# Design review: a helical minibinder for an Aeromonas phage tail assembly protein

The binder covers a surface of the Aeromonas phage tail assembly protein formed by a short helix with its flanking loops and by the C-terminal stretch. Both regions mix hydrophobic side chains with lysine.

Target sequence: MEQPSITLTTPIQRGEQVYTELTLTKPAKVAQLRGINTVELLNLNVDALIKFIPRVSTPSLTEQEVGNLDPADLLQAGMVIIGFFIKPEVAFLPA

Starting binder, 91 residues: SEIERLHDRMMAAYREMVEVVRAAPGNPRVQMHRRRLLLALSARLTVIEIFEKDGDLEGAEENRRIVAENLRALLGYAEKNLRAARRAANS

In silico complex, binder last:
Amino acid sequence: MEQPSITLTTPIQRGEQVYTELTLTKPAKVAQLRGINTVELLNLNVDALIKFIPRVSTPSLTEQEVGNLDPADLLQAGMVIIGFFIKPEVAFLPA
Amino acid sequence: SEIERLHDRMMAAYREMVEVVRAAPGNPRVQMHRRRLLLALSARLTVIEIFEKDGDLEGAEENRRIVAENLRALLGYAEKNLRAARRAANS
């Protein structure tokens, strides 16, 4: 099971609870992809990330929380997500 | 079925394109285009895999059809590119 984590530059606060890490899980259900344009997701389109991250994150973020992430944290999450869709043979090919 | 045969063609094109890109031919513009095609093939095959693992066979079959229709031109282009690469290697 692929569950990489990122350390958030700007933690997420929910009342007194503070989350400093975000775990992302490779999608395994069609419902997790519903309404998602995977090409836009692989291009790190912000609107696609806002819709997709809630479906794969632990804690499960709201779209508003994703939209409020530090841009560096959003980019790092996006890079992890790209890895879910790239087969290993492609990931290590030279430029 | 026609869609299963198309999926098989996608897998074959993917595997051959990996080898062509791994060989790293000298034209940077061609290599960059091949890498983009390879990423697109990888992503589409991954999506189909997710549908299959989910067990939604009707949805998976419908999605294969939609993806195949959208990728038929791309697959044809990739196959032409592979033929050109084979001819250049024989020169």

The binder's second helix runs from the target's Val30 and Leu33, past Phe85 and Lys87, to Val90 and Leu93. Structures and binding effects alike are a prediction model's presumably reasonable guesses, not measurements. Each candidate modifies the incumbent, the best design so far, and substitutions always refer to the binder.

## Tyr14Arg + Arg35Met + Val47Tyr + Glu49Gln

This set is a probable large impairment, with no reliable binding mode. Neutralizing binder Glu49 removes its salt bridge to target Lys87, while Arg14 brings positive charge where tyrosine packed against that lysine. Both changes may contribute.

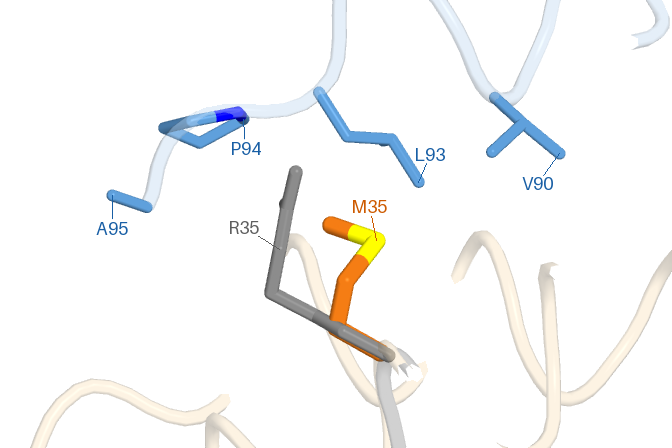
Arg35Met, overlaid on the earlier pose near target Leu93, Pro94 and Ala95, with the old side chain gray, the new orange and target residues blue. The close-ups each come from a single predicted structure, whose polar contacts are dashed; the discussion ignores those that don't recur across predictions.

## Ser42Gln + Thr46Lys + Asp54Val

The binder bearing these substitutions is predicted to fall far below the incumbent, and its placement is uncertain. Its small Ser42 and Thr46 side chains hydrogen-bond to the target's Phe85 backbone, where longer replacements may not fit. Valine also forfeits the salt bridge to target Lys29.

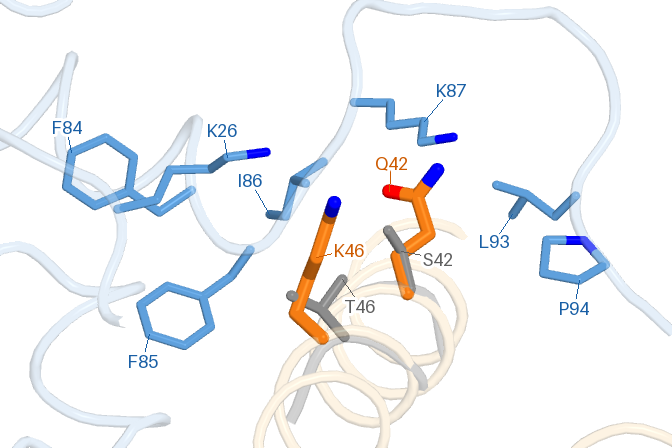
Ser42Gln + Thr46Lys near target Phe85, Ile86 and Lys87.

## Val21Thr + Arg44Pro + Ile50Val + Asp54Val

With these changes, the binder is expected to bind much less tightly. No dependable pose emerges. Proline may disrupt the main binding helix, and the valines offer less bulk against target Leu33 and no charge for target Lys29.

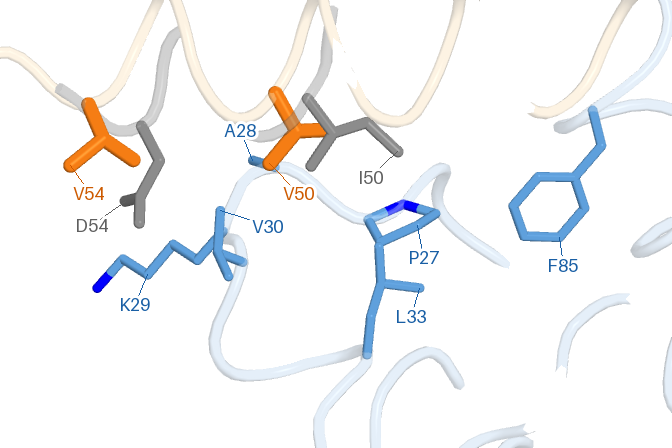
Ile50Val + Asp54Val near target Lys29, Val30 and Leu33.

## Ser42Glu + Ala43Tyr + Ile50Leu + Asp54Tyr

Predicted binding is sharply reduced, and the complex is poorly defined. Glutamate and tyrosine replace small binder residues facing target Phe85, plausibly crowding it, and the charge pairing with target Lys29 is again removed.

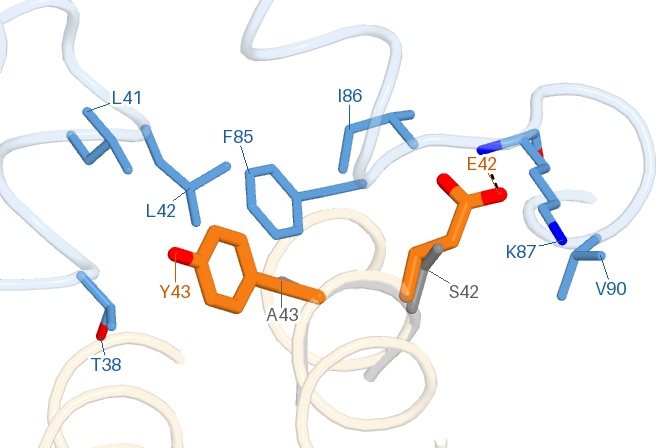
Ser42Glu + Ala43Tyr near target Leu42, Phe85 and Lys87.

## Met32Arg + Leu41Met + Thr46Ile + Phe51Tyr

This set is a probable improvement and becomes the incumbent. Binder Ile46 trades threonine's hydrogen bond for broader packing across target Phe85, Ile86 and Lys87, which may suit this largely nonpolar patch. Binder Tyr51 keeps phenylalanine's contact with target Val30, while positions 32 and 41 make no lasting contact. No single substitution can take the credit.

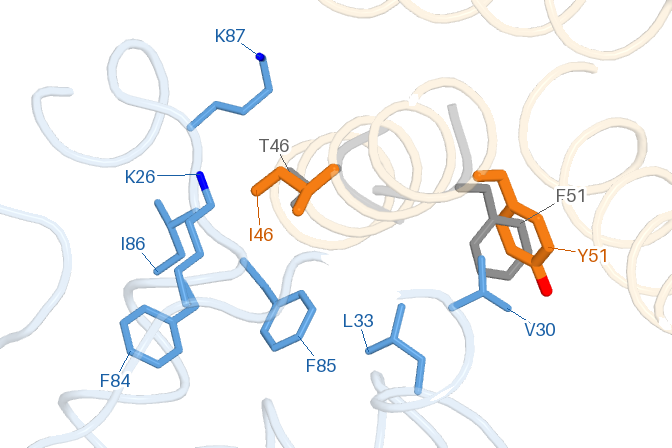
Thr46Ile + Phe51Tyr near target Val30, Phe85, Ile86 and Lys87.

## Val18Ala + Ile46Pro + Tyr51Lys + Asp54Glu

This candidate is predicted to underperform the incumbent badly, without settling into a clear pose. Proline probably distorts the helix where isoleucine covered target Phe85, and lysine replaces an aromatic ring against hydrophobic target Val30.

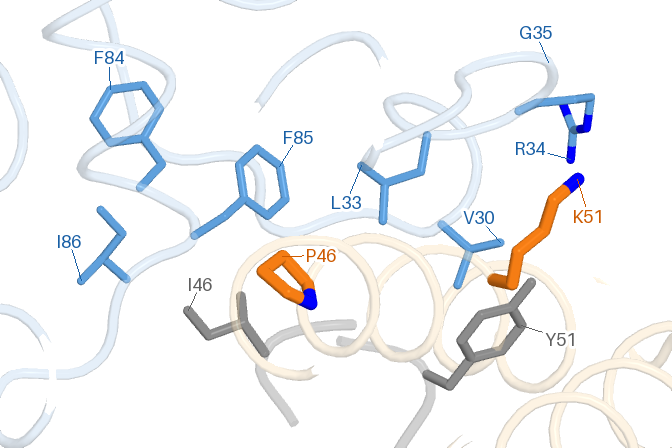
Ile46Pro + Tyr51Lys, overlaid on the earlier pose near target Val30 and Phe85.

## Val18Leu + Leu38Val + Val47Tyr + Ile50Glu

The binder is expected to bind less tightly, and it shifts position. Its Tyr47 gains a hydrogen bond to target Thr38, but Glu50 packs only on target Val30, giving up isoleucine's spread from Pro27 to Leu33. Shorter binder Val38 only grazes target Val90. The lost packing may outweigh the gains.

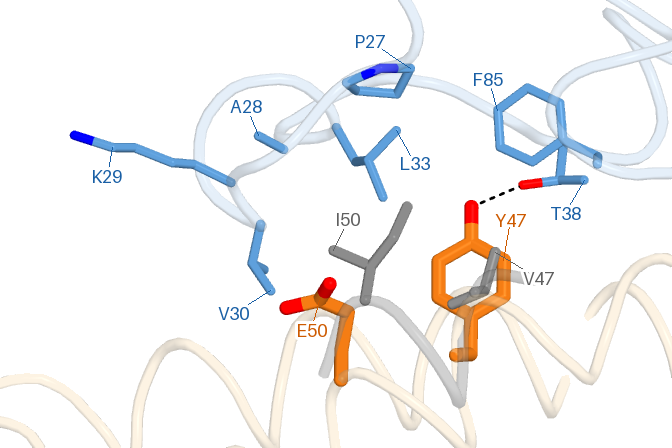
Ile50Glu + Val47Tyr near target Val30, Leu33 and Thr38.

## Leu39Ile + Ser42Leu + Leu45Trp + Ile46Met

Following these substitutions, modelled binding drops steeply and no convincing pose remains. All affect binder residues facing the target's Phe85 to Val90 stretch. Leucine cannot make serine's side-chain hydrogen bonds to that backbone, though the individual effects are inseparable.

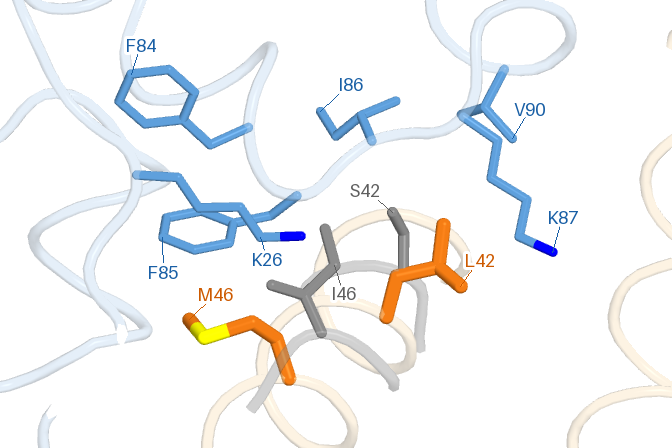
Ile46Met + Ser42Leu near target Phe85, Ile86 and Lys87.

## Met41Leu + Ile46Thr + Val67Thr

This set is a probable impairment. Back as threonine, binder position 46 packs on target Phe85 but loses Ile86 and Lys87. Neither of the other positions steadily touches the target, so reduced packing is a plausible cause.

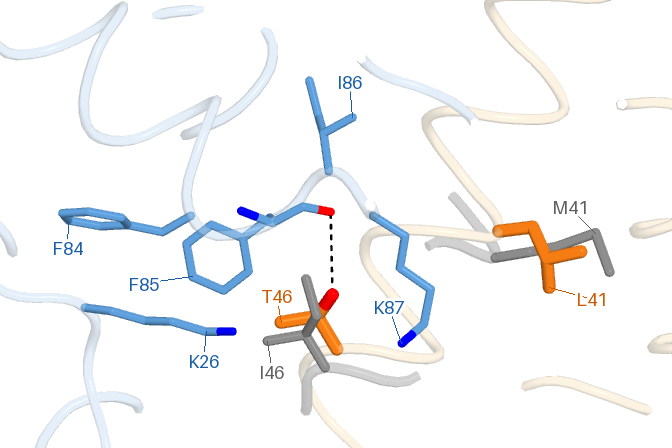
Ile46Thr + Met41Leu near target Phe85, Ile86 and Lys87.

## Arg35Ile + Leu39Val + Tyr51Leu + Asn63Glu

The binder bearing this set is predicted to trail the incumbent by far, with its docking unresolved. Isoleucine cannot reproduce arginine's hydrogen bond to the target's Pro94 backbone, and smaller side chains may leave target Ile86, Val90 and Val30 less covered.

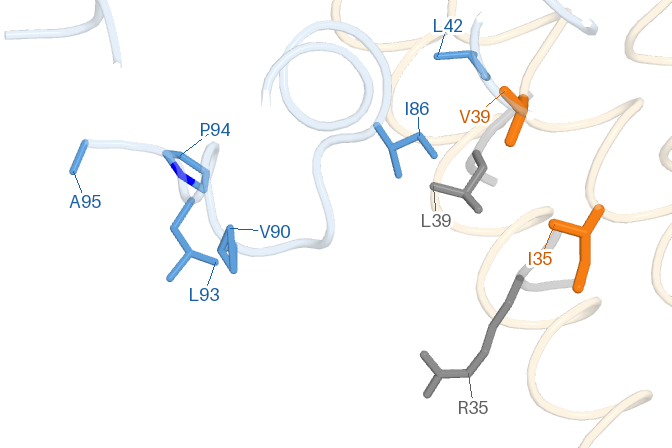
Leu39Val + Arg35Ile near target Ile86, Val90 and Pro94.

## Ile46Thr + Val67Thr + Ala84Leu

With these changes, weaker binding is expected. Binder Thr46 again packs only on target Phe85, and positions 67 and 84 stay off the interface. This supports isoleucine at 46, although Val67Thr accompanies both reversions and could itself disturb the binder's third helix.

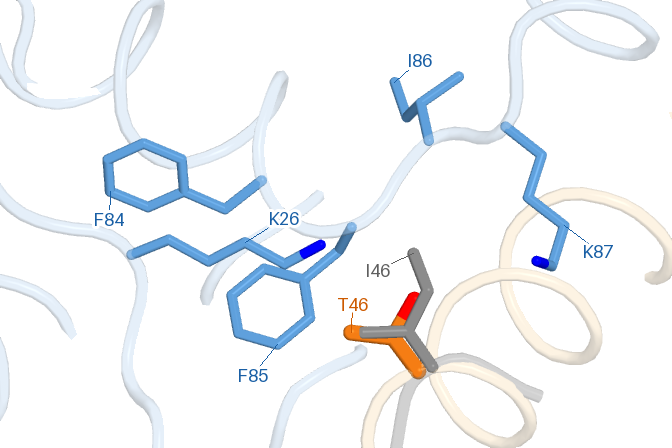
Ile46Thr near target Phe85, Ile86 and Lys87.

## Arg35Val + Arg44Glu + Ile50Asp

Predicted binding is greatly reduced, with no trustworthy placement. The replaced arginines hydrogen-bond to target Pro94 and Thr38 in the incumbent. Aspartate also puts a short, charged group where isoleucine packed on target Pro27 and Leu33, probably a poor match.

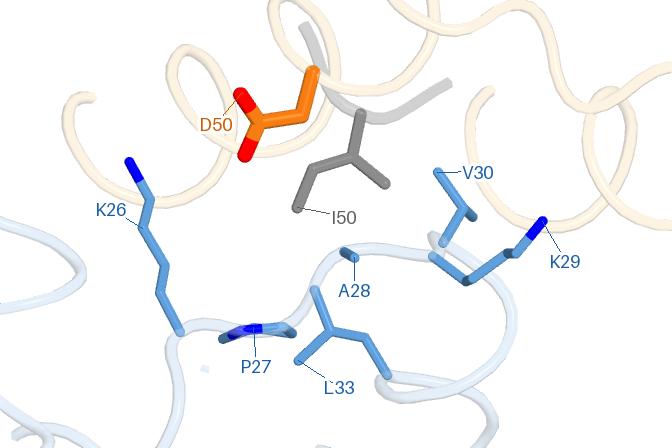
Ile50Asp near target Pro27, Ala28, Lys29 and Leu33.

## Val18Asn + Arg35Phe + Ile46Trp

This set is a probable severe impairment and leaves the pose in doubt. Tryptophan may be too bulky for isoleucine's place against target Phe85 and Ile86, while phenylalanine cannot donate a hydrogen bond to target Pro94.

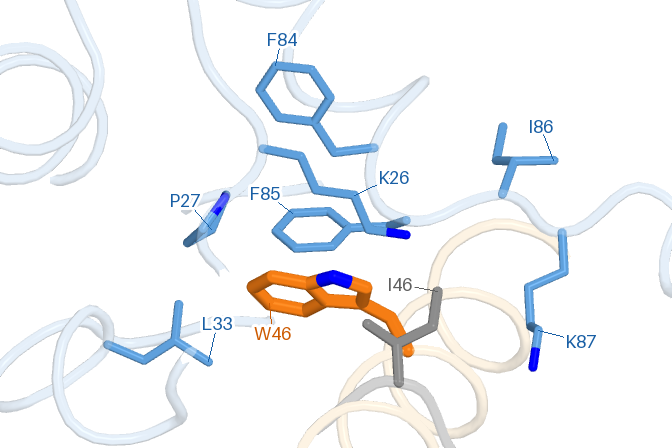
Ile46Trp near target Phe85, Ile86 and Lys87.

## Val21Ile + Arg22Glu + Ile46Ala

This candidate is predicted to underperform the incumbent by a wide margin. Binder Ala46 keeps only the contact with target Phe85. The first helix also loosens: position 21 leaves target Leu93, and binder Tyr14 and Val18 lose target Glu89, which the new glutamate may repel.

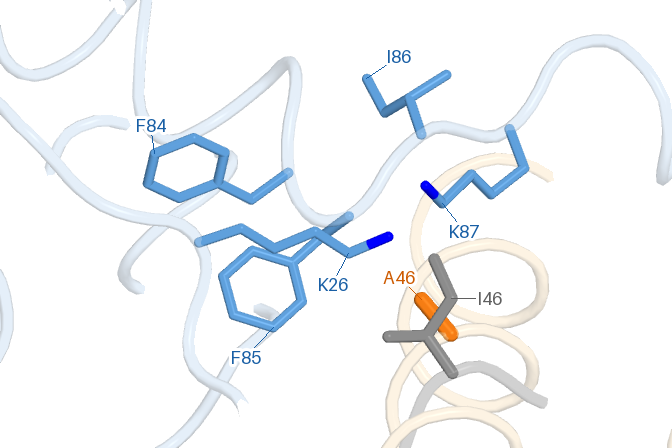
Ile46Ala near target Phe85, Ile86 and Lys87.

## Arg22Gln + Leu38Ile + Ile46Met + Leu57Tyr

The binder is expected to bind far less tightly and finds no definite orientation. Its positions 38 and 46 stay hydrophobic but change shape, which may spoil their fit against target Val90 and Phe85. The old contacts offer no firmer explanation.

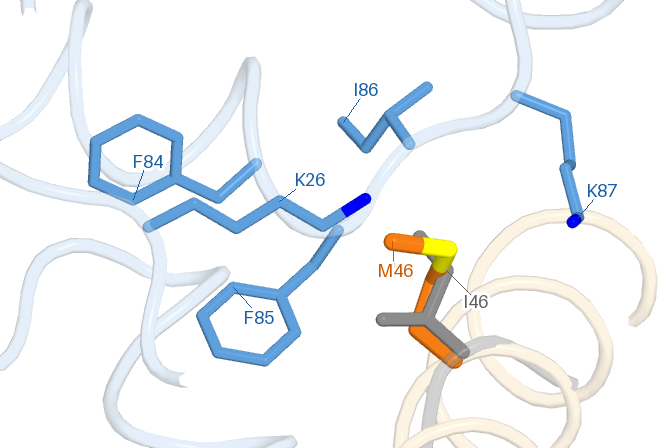
Ile46Met near target Phe85, Ile86 and Lys87.

## Arg22Gln + Leu38Gly + Ser42Ala + Val47Ala

Following these substitutions, computed binding is reduced. Binder Gly38 loses target Val90, Ala42 loses the hydrogen bonds to target Phe85 and Lys87, and Ala47 scarcely reaches target Leu33. The binder shifts and forms salt bridges to target Lys26 and Arg34, apparently without making up the difference.

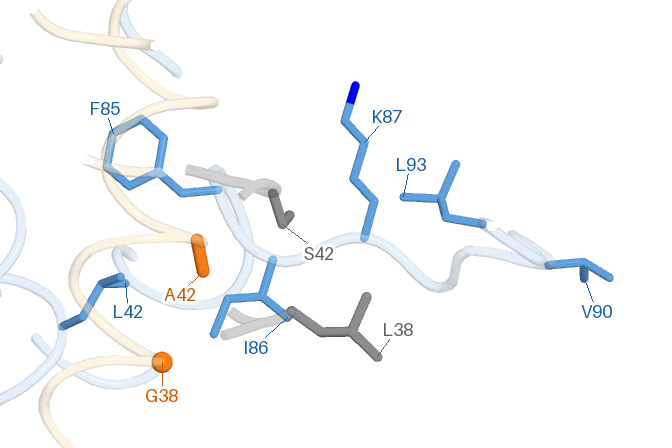
Ser42Ala + Leu38Gly near target Phe85, Lys87 and Val90.

## Arg22Glu + Leu39Asp + Ile50Arg

This set is a probable major impairment, with no credible docked arrangement. Charges replace the binder's hydrophobic contacts with target Ile86 and Val90 at position 39, and with Pro27 and Leu33 at position 50. Burying them would likely be costly.

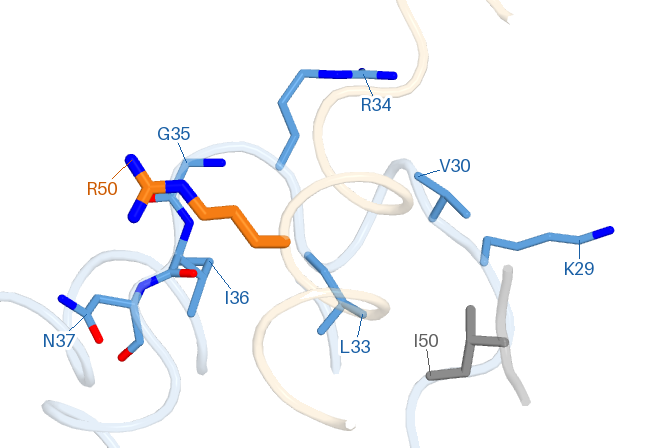
Ile50Arg, overlaid on the earlier pose near target Lys29, Val30 and Leu33.

## Glu19Ala + Leu45Trp + Glu79Arg

The binder bearing these substitutions is predicted to far outperform the incumbent, and replaces it. Its Trp45 packs on target Lys87 as leucine did, perhaps covering the lysine better with its broad ring. The pose shifts: binder Tyr14 moves from target Lys87 and Glu89 to Leu93, and binder Arg34 hydrogen-bonds to the backbone of target Leu93 and Pro94.

Positions 19 and 79 make no steady contact but could act through helix stability or charge. Leu45Trp also appears in an earlier, much poorer candidate, so any benefit depends on context.

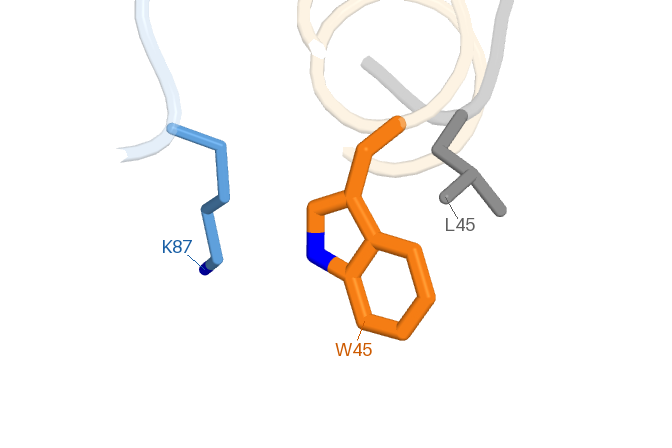
Leu45Trp beside target Lys87.

## The final design and what the target favors

The best design carries Met32Arg + Leu41Met + Thr46Ile + Phe51Tyr together with Glu19Ala + Leu45Trp + Glu79Arg. It is predicted to bind far better than the starting binder, through a confidently modelled interface.

Final binder: SEIERLHDRMMAAYREMVAVVRAAPGNPRVQRHRRRLLLAMSARWIVIEIYEKDGDLEGAEENRRIVAENLRALLGYARKNLRAARRAANS

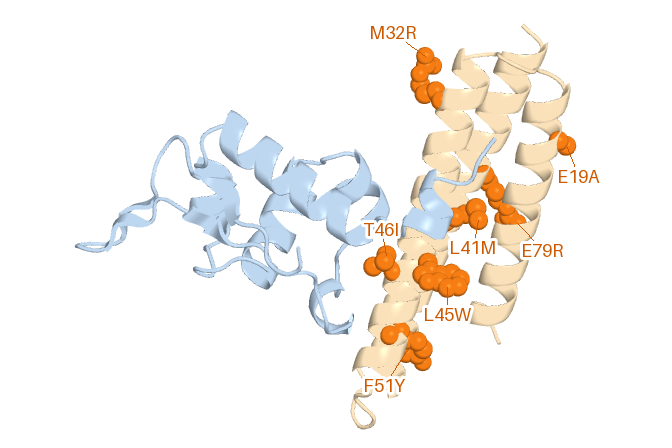
The final complex, with the target pale blue, the binder pale orange and side chains that differ from the start as orange spheres.

At the center, the predictions favor a small hydrogen-bonding residue at binder position 42 and a medium, branched hydrophobe at 46. Here Ser42 and Ile46 engage the target's Phe85 to Lys87 stretch, while binder Trp45 packs on Lys87 and Glu49 pairs with its charge.

On one side, binder Val47, Ile50 and Tyr51 supply nonpolar cover for target Val30 and Leu33, with binder Asp54 hydrogen-bonding to the Val30 backbone. On the other, binder Tyr14, Leu38 and Met41 cover target Val90, Ala91 and Leu93, and binder Arg34 bonds to the tail's backbone. The third helix extends the interface: its Glu62 pairs with target Arg34, Ile66 and Val67 pack on target Val30, Asn70 bonds to target Thr38, and Leu74 and Tyr77 pack on target Val39.

Because substitutions come in groups, single-position preferences remain inferences. The predictions argue against proline in the second helix, bulk at 42, charge at 39 or 50, and shrinking the hydrophobic side chains at 38, 46 or 50.